Researcher: The target is a NUMOD4 motif-containing HNH endonuclease from Mycobacteriaceae: MEWTRSLTRQSEQAEGWLAVNATREQWRPVVGFEGLYEVSDLGRVRTVPRLVSMGRGYRTVPGRIRKYGHSTTHGYLIVGLSRPGKRRATTALVHRLVLEAFVGPCPDGMEACHFDGDKTNNRLANLRWDTRRANQDDAIRIGKRLDPNRSHCAKGHPLTSETTYVNPRGVRECKTCRSVFMDRYVTEINSGEHTVVPRNPDRSHCRHGHLMSESNVYVNKLGVATCRECSRARSRAYKARRRVRTTT

The starting minibinder is: PSFDDPDLTFELIEKAILKVNDLLDEGYTSGSDQIELDIPDPDYEYFYMWELNDDNSFMLLIYSRRRQ

Predicted structure:
Amino acid sequence: MEWTRSLTRQSEQAEGWLAVNATREQWRPVVGFEGLYEVSDLGRVRTVPRLVSMGRGYRTVPGRIRKYGHSTTHGYLIVGLSRPGKRRATTALVHRLVLEAFVGPCPDGMEACHFDGDKTNNRLANLRWDTRRANQDDAIRIGKRLDPNRSHCAKGHPLTSETTYVNPRGVRECKTCRSVFMDRYVTEINSGEHTVVPRNPDRSHCRHGHLMSESNVYVNKLGVATCRECSRARSRAYKARRRVRTTT
Amino acid sequence: PSFDDPDLTFELIEKAILKVNDLLDEGYTSGSDQIELDIPDPDYEYFYMWELNDDNSFMLLIYSRRRQ
Repeated sequence: MEWTRSLTRQSEQAEGWLAVNATREQWRPVVGFEGLYEVSDLGRVRTVPRLVSMGRGYRTVPGRIRKYGHSTTHGYLIVGLSRPGKRRATTALVHRLVLEAFVGPCPDGMEACHFDGDKTNNRLANLRWDTRRANQDDAIRIGKRLDPNRSHCAKGHPLTSETTYVNPRGVRECKTCRSVFMDRYVTEINSGEHTVVPRNPDRSHCRHGHLMSESNVYVNKLGVATCRECSRARSRAYKARRRVRTTT
Repeated sequence: PSFDDPDLTFELIEKAILKVNDLLDEGYTSGSDQIELDIPDPDYEYFYMWELNDDNSFMLLIYSRRRQ
């Protein structure tokens, strides 16, 4: 409710809106640098707090987000990783650190690939281990997103050069779908309603088949009717992953 | 301003998402602030509002306002 009221006041001064739903950034140890560095599913690298020698004593160094360098030959993002007692930092490719931490070691005969071809976009969702041939096929596929033979989106809207856009992942998407979403969302906020009606009030079941009864429905901070059983399942899965993967 | 410009929308979304994740790590669950573009827009200022959902995702609203 406070979120909805706050939005309404600021939206009265606004000239345009863009709505995005996103997942919280997840961090895992950099392989080979456990306890020293972490890498995220958004392609960020950070230090963790550690003791460092200052000659005769020690101090705690707080964790910080690392700045990237660029590979001069290929345009990949790189980062320097240091170890206690070593004078020389290891130079590492950020996209490989992400894949190693979240997917696992590079399979034989494969290389790190960017789905959208942008060598600076190191979000996990944009990365994979694959063959050199598949990497070349990505470049062809990216060119084919401009292909006029793809005529309609999944909802049936015509796709033309004027009705498509390229999302941050490098995928052509339907502007009509985006516009419909934005118009509905902004209209609901700008109506001055401080209570948000559940968007699917007449749904009997959630997308995973749970009954949307009074005992299984709660309204979240945005005023959206939400399935408790799905929320409990996500919370259990998160806690289970944290117990298995929290080694630092 | 038109949110149909993919370069503009990409910059706004990326900067806001990274800032929100920093705020989540600091313990905040909602907020709002200005977005500073690499090349400032002479006519518009850009802002975001955000709130953490119960499923550990967050909603992000980006909006513009004409400069005074």

Modeller: All structures and binding outcomes here are computed predictions, not measurements.

Researcher: Binder Ile13 rests against target Leu18 and Val20, and binder Ile17 against target Ala22. Is predicted binding weaker or stronger with Ile13Met/Ile17Trp/Glu51Asp, given that Glu51 has no steady partner?

Modeller: Weaker, and no reliable pose emerges. The longer or bulkier helix side chains may fit poorly, but the three changes can't be separated.

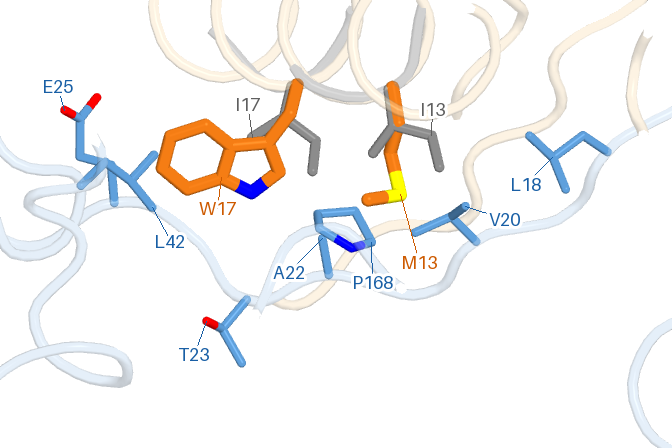
Ile13Met/Ile17Trp on the earlier pose near target Leu18, Val20 and Ala22, with old side chains gray, new ones orange and target residues blue. Dashes in these pictures mark polar contacts in a single prediction; the text follows the consensus of the predictions, so the two can differ.

Researcher: In the binder's third strand, Asn56 grazes target Arg24, while Leu61 nestles among target Trp3, Leu7, Trp17, Ala19 and Ile189. Does Asn56Tyr/Leu61Val compromise recognition?

Modeller: Yes, predicted recognition suffers, and the binder's placement is uncertain. Shorter valine might underfill that hydrophobic cluster, though tyrosine could also contribute.

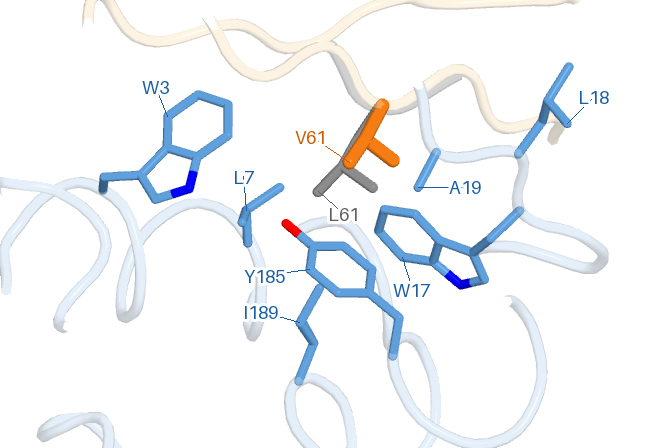
Leu61Val on the earlier pose, near target Trp3, Leu7 and Trp17.

Researcher: Binder Phe58 pairs its backbone with target Ala22 and lies against that residue and Thr23. Does Asn56Tyr/Phe58Tyr improve complementarity?

Modeller: No, modelled binding worsens, without a dependable pose. Two weaker variants share Asn56Tyr, making it suspect, but neither isolates it.

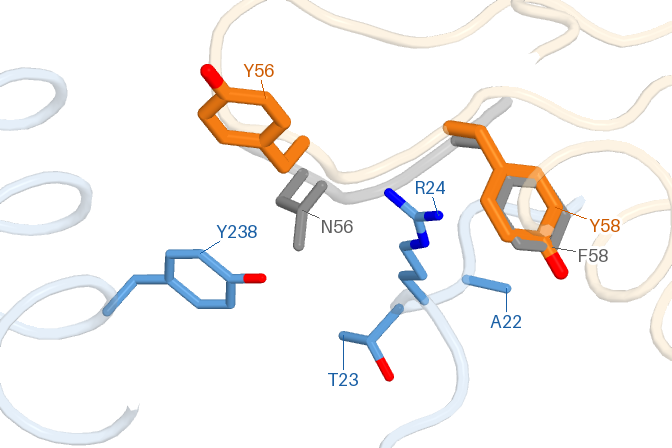
Asn56Tyr/Phe58Tyr on the earlier pose, beside target Ala22, Thr23 and Arg24.

Researcher: Binder Phe3 covers target Gly16, Trp17 and Leu18, its backbone hydrogen-bonding to Arg178. Binder Leu24 meets target Arg24 through packing and a backbone hydrogen bond. What is predicted for Phe3Val/Leu24Phe?

Modeller: Decline. The pose is too uncertain for contacts to explain it, and the starting design remains the running best.

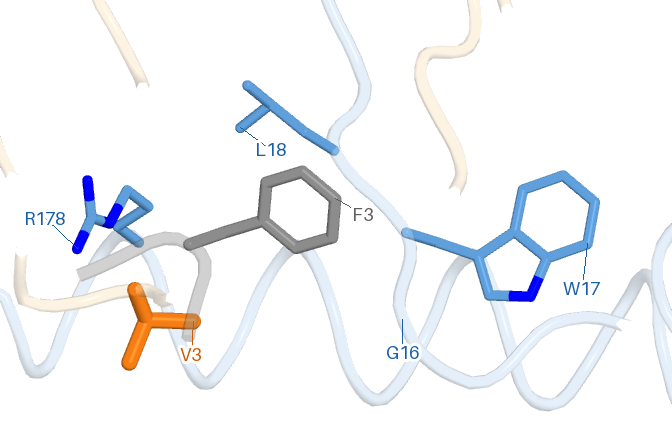
Phe3Val on the earlier pose, near target Gly16, Trp17 and Leu18.

Researcher: Tell me whether Leu24Ile/Glu51Lys improves affinity. It replaces that leucine at target Arg24 and the unengaged glutamate in the binder's second strand.

Modeller: Yes, predicted affinity rises greatly, making this the running best. The pose shifts: binder Lys51 reaches target Trp3, Ile24 still touches target Arg24, and binder Asn21 gains a hydrogen bond to that arginine. Lysine's long, positive side chain plausibly suits an aromatic ring, although either change could drive the gain.

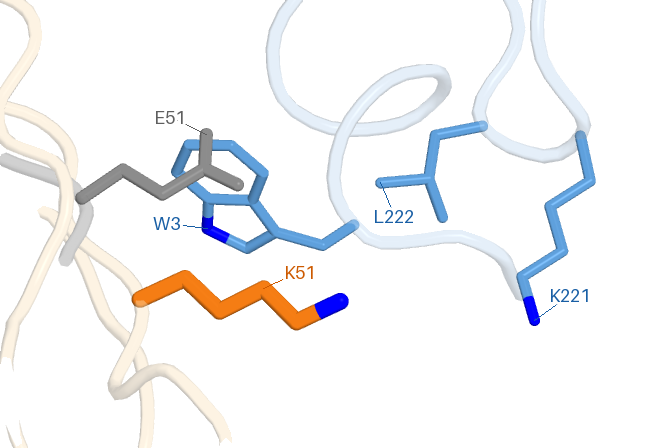
Glu51Lys with target Trp3, Lys221 and Leu222.

Researcher: Binder Phe10 now sits against target Met182 and Tyr185, while binder Ser2 has no lasting contact. Weaker or stronger with Ser2Pro/Phe10Met?

Modeller: Stronger in the prediction, so both carry forward. Met10 lies against target Phe181 and Met182, Pro2 brushes target Glu15, and binder Met49 picks up target Ser6. Flexible methionine may follow this hydrophobic helix better than a rigid ring, and proline may steady the binder's opening loop.

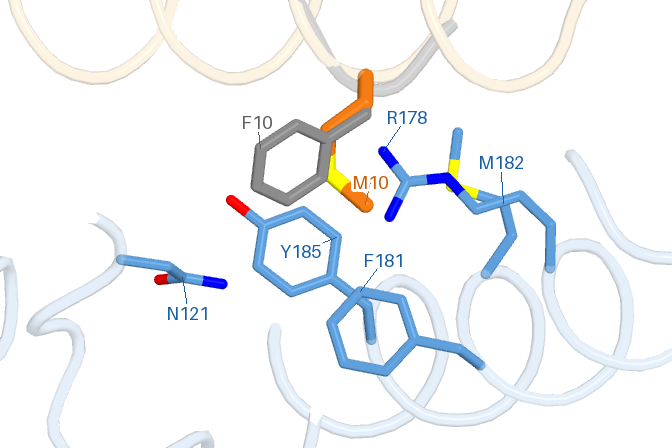
Phe10Met with target Phe181, Met182 and Tyr185.

Researcher: Binder Phe3 still covers target Gly16 through Leu18, and binder Ile62 pairs backbones with that leucine. Does Phe3Val/Ile62Val compromise recognition?

Modeller: No, predicted recognition is about the same, and the running best stays. Val3 touches only target Gly16, Val62 keeps the pairing, and binder Ser64 adds a hydrogen bond to target Glu15's backbone. Valine suits strands, which may explain its tolerance at position 62.

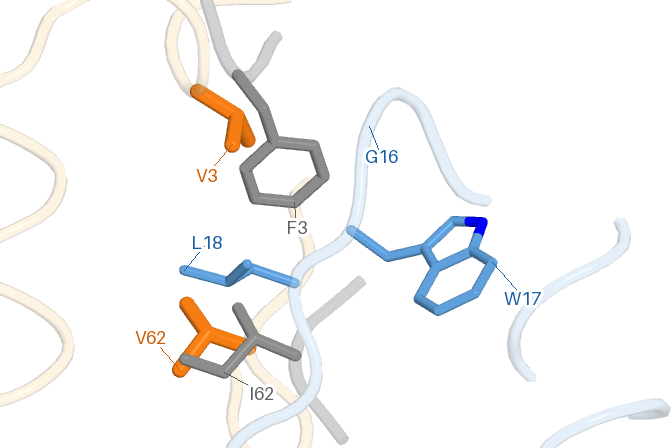
Phe3Val/Ile62Val with target Gly16, Trp17 and Leu18.

Researcher: Binder Glu14 forms a salt bridge with target Arg123 and a hydrogen bond with Tyr185. Binder Gln34 lacks a steady contact, and Ser64 pairs backbones with target Glu15. Does Glu14Asn/Gln34Arg/Ser64Ala improve complementarity?

Modeller: Yes, computed binding improves, and all three join the running best. Asn14 hydrogen-bonds to target Tyr185 and, through both backbone and side chain, to Arg123. Ala64 extends its pairing to target Gly16, binder Ile17 reaches target Leu42, and Arg34 stays unengaged. The added contacts may outweigh the lost salt bridge.

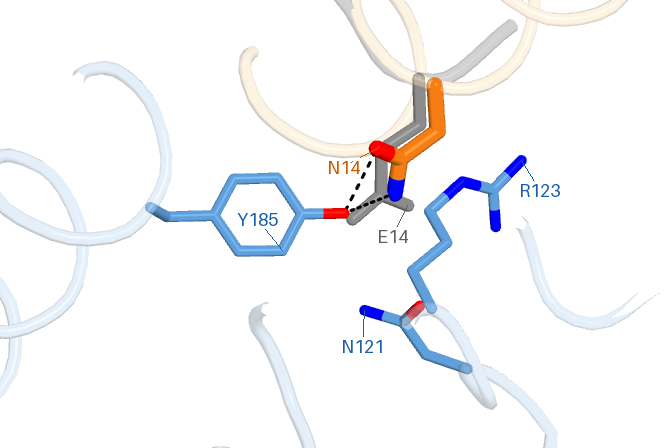
Glu14Asn with target Asn121, Arg123 and Tyr185.

Researcher: Binder Asn21 hydrogen-bonds to target Arg24 and Glu25, binder Phe58 lies against target Ala22 and Arg24, and binder Arg65 hydrogen-bonds to target Gln13. How would you sum up Asn21Arg/Phe58Glu/Arg65Lys?

Modeller: A steep predicted decline, with no trustworthy pose. Arginine may be repelled by target Arg24, and glutamate probably can't replace the ring's packing.

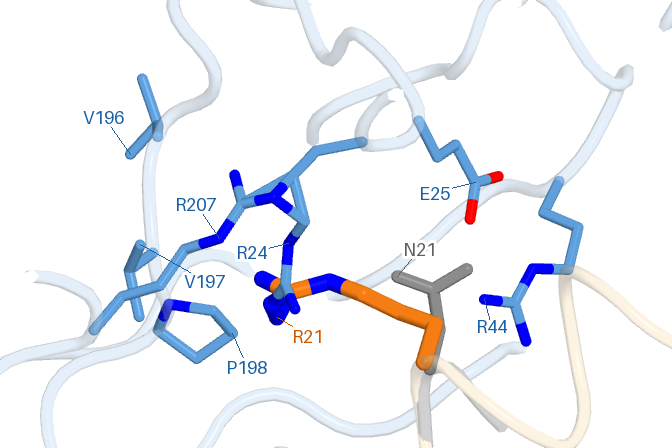
Asn21Arg with target Arg24, Glu25 and Arg44.

Researcher: Can you say whether Asn21Glu/Leu60Tyr/Ile62Arg improves affinity? Besides that asparagine, it replaces binder Leu60 and Ile62, which pack and pair backbones with target Val20 and Leu18, respectively.

Modeller: Predicted affinity drops sharply, and the binder finds no convincing placement. Extra bulk and charge may disrupt the hydrophobic strand pairing, and the asparagine's bonds may again be missed.

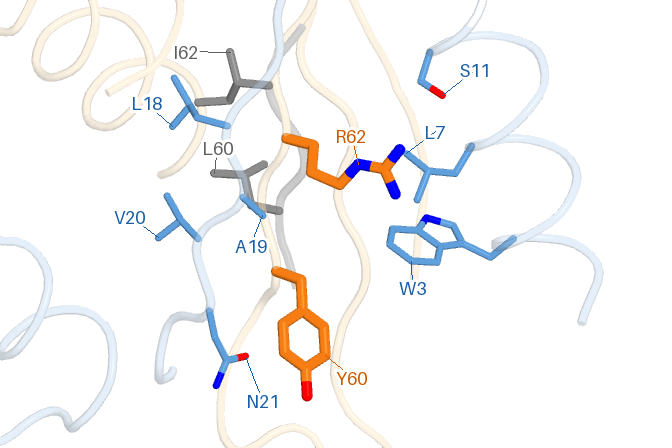
Leu60Tyr/Ile62Arg on the earlier pose, near target Leu18, Ala19 and Val20.

Researcher: Phe3Trp/Asn14Gln/Lys51Ala changes the ring over target Gly16 through Leu18, the amide at target Arg123 and Tyr185, and the lysine on target Trp3. Weaker or stronger?

Modeller: Much weaker, as modelled. The new tryptophan hydrogen-bonds to target Glu15's backbone but packs only against Gly16. Gln14 merely skims its neighbours, while Ala51 still meets target Trp3. Binder Pro1 replaces Pro2 at target Glu15, and packing against target Leu42 and Leu18 disappears. Glutamine may misplace its amide, though the other changes could matter as much.

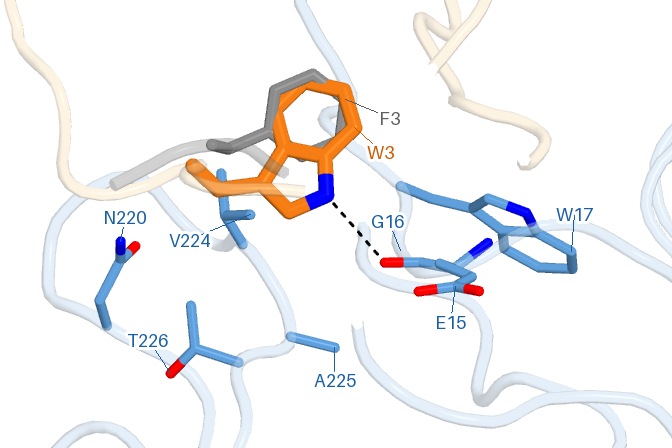
Phe3Trp near target Glu15, Gly16 and Trp17, with the old binder laid onto the new pose.

Researcher: Binder Pro6 leans on target Tyr165 and Arg178, and binder Trp50 makes a backbone hydrogen bond to target Trp3. Does Pro6Asp/Trp50Val compromise recognition?

Modeller: Yes, severely, in the prediction. The pose moves, Asp6 has no stable partner, and Val50 hardly reaches target Trp3. Binder Asn56 gains backbone pairing with target Arg24, but binder Asn21 and Asn53 lose hydrogen bonds. The original nonpolar pair may help hold the binder's orientation.

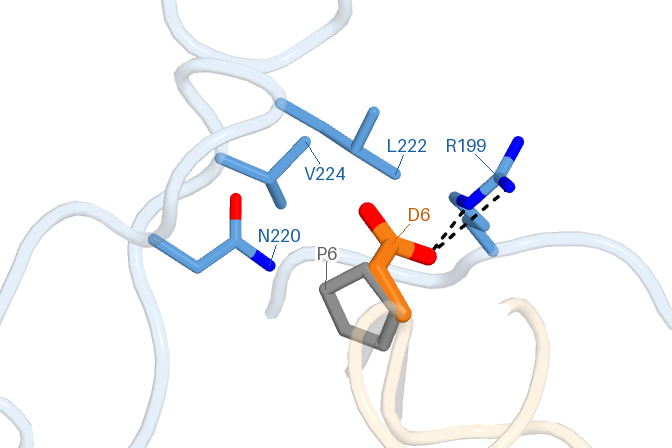
Pro6Asp near target Arg199, Asn220 and Leu222, with the old binder laid onto the new pose.

Researcher: Binder Leu61 contacts target Leu7, Trp17 and Ala19. Binder Tyr63 hydrogen-bonds to target Gln10 and rests on Ala14 and Trp17. Does Leu61Pro/Tyr63Ile improve complementarity?

Modeller: No, computed binding worsens. Pro61 touches target Trp3 and Leu7, and Ile63 touches target Gln10 and Ala14 without the hydrogen bond. Neither reaches target Trp17, and binder Tyr44 loses its bond to target Glu15. Proline, lacking a backbone NH, probably also suits the strand poorly.

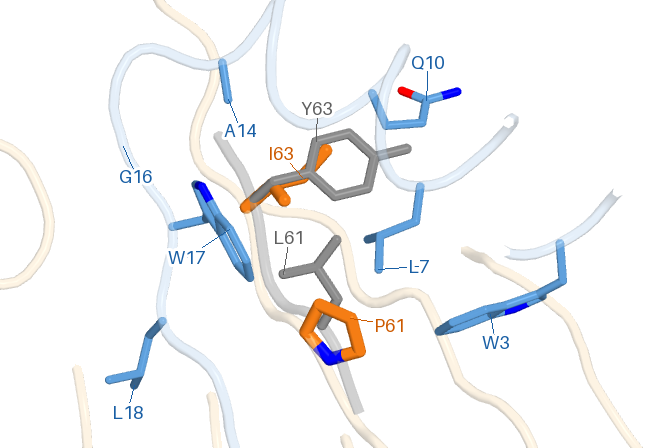
Leu61Pro/Tyr63Ile with target Leu7, Gln10 and Trp17.

Researcher: Phe3Asp/Trp50Phe/Asn56Asp replaces the ring over target Gly16 through Leu18, the tryptophan bonded to target Trp3, and the asparagine grazing target Arg24. Briefly, what is the consequence?

Modeller: A large predicted decline. In a shifted pose, Asp3 has no steady contact, while Phe50 and Asp56 only brush target Trp3 and Arg24, respectively. Binder Ile13 also leaves target Val20. Aspartate likely suits the nonpolar patch poorly, and both variants replacing Trp50 lose its backbone bond, suggesting that its side chain helps position the strand.

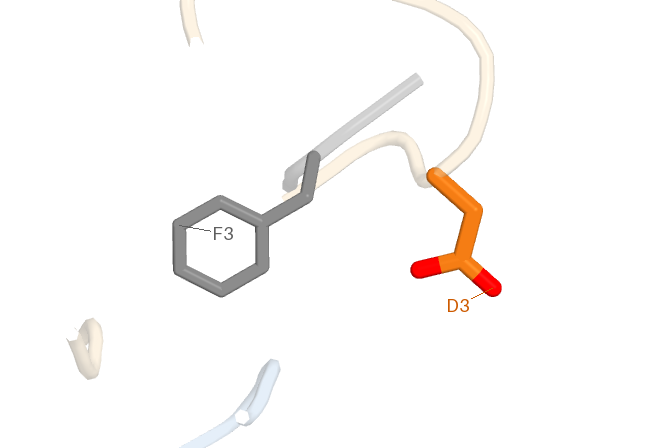
Phe3Asp, with the old binder laid onto the new pose.

Researcher: Binder Asn14 bonds to target Arg123 and Tyr185, and binder Ile24 touches target Arg24. Tell me whether Asn14Glu/Ile24Leu, restoring two starting residues, improves affinity.

Modeller: No, predicted affinity drops. Glu14 regains the salt bridge to target Arg123 but loses the backbone bond. Leu24 still touches target Arg24, yet binder Asn21 loses a hydrogen bond there. That bond first appears alongside Ile24, so isoleucine may support it indirectly.

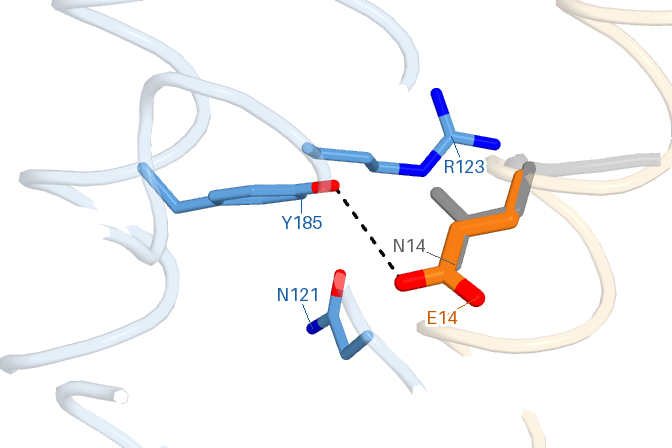
Asn14Glu with target Asn121, Arg123 and Tyr185.

Researcher: Which design is best overall?

Modeller: The one carrying Ser2Pro/Phe10Met/Glu14Asn/Leu24Ile/Gln34Arg/Glu51Lys/Ser64Ala, with a confidently modelled interface and far better predicted binding than the start: PPFDDPDLTMELINKAILKVNDLIDEGYTSGSDRIELDIPDPDYEYFYMWKLNDDNSFMLLIYARRRQ

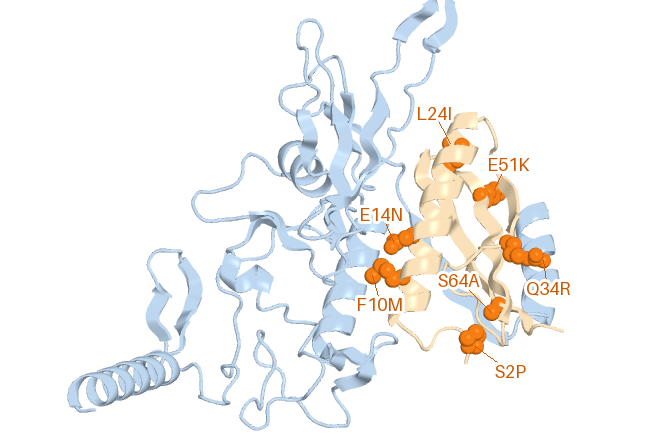
The final complex, with the target pale blue, the binder pale orange and side chains differing from the start as orange spheres.

Researcher: What does this target want from a binder?

Modeller: The predictions favor a strand pairing with the target's Glu15 to Ala22 stretch through binder positions 58, 60, 62 and 64. Its side chains are hydrophobic at 60 to 62 and aromatic at 58 and 63, with small alanine at 64. Nearby, binder Trp50 and Lys51 engage target Trp3.

On the binder's helix, they favor nonpolar Pro6, Met10, Ile13, Ile17 and Ile24, plus short, neutral amides at 14 and 21 to hydrogen-bond with target Arg123 and Arg24. Binder Phe3 covers a nonpolar patch, though valine can be tolerated there.

They disfavor charge at binder positions 3, 6, 21, 58 and 62, proline or valine at 61, extra bulk at 17 and 60, and replacing Trp50. Because every variant combines changes, each single-position preference remains an inference.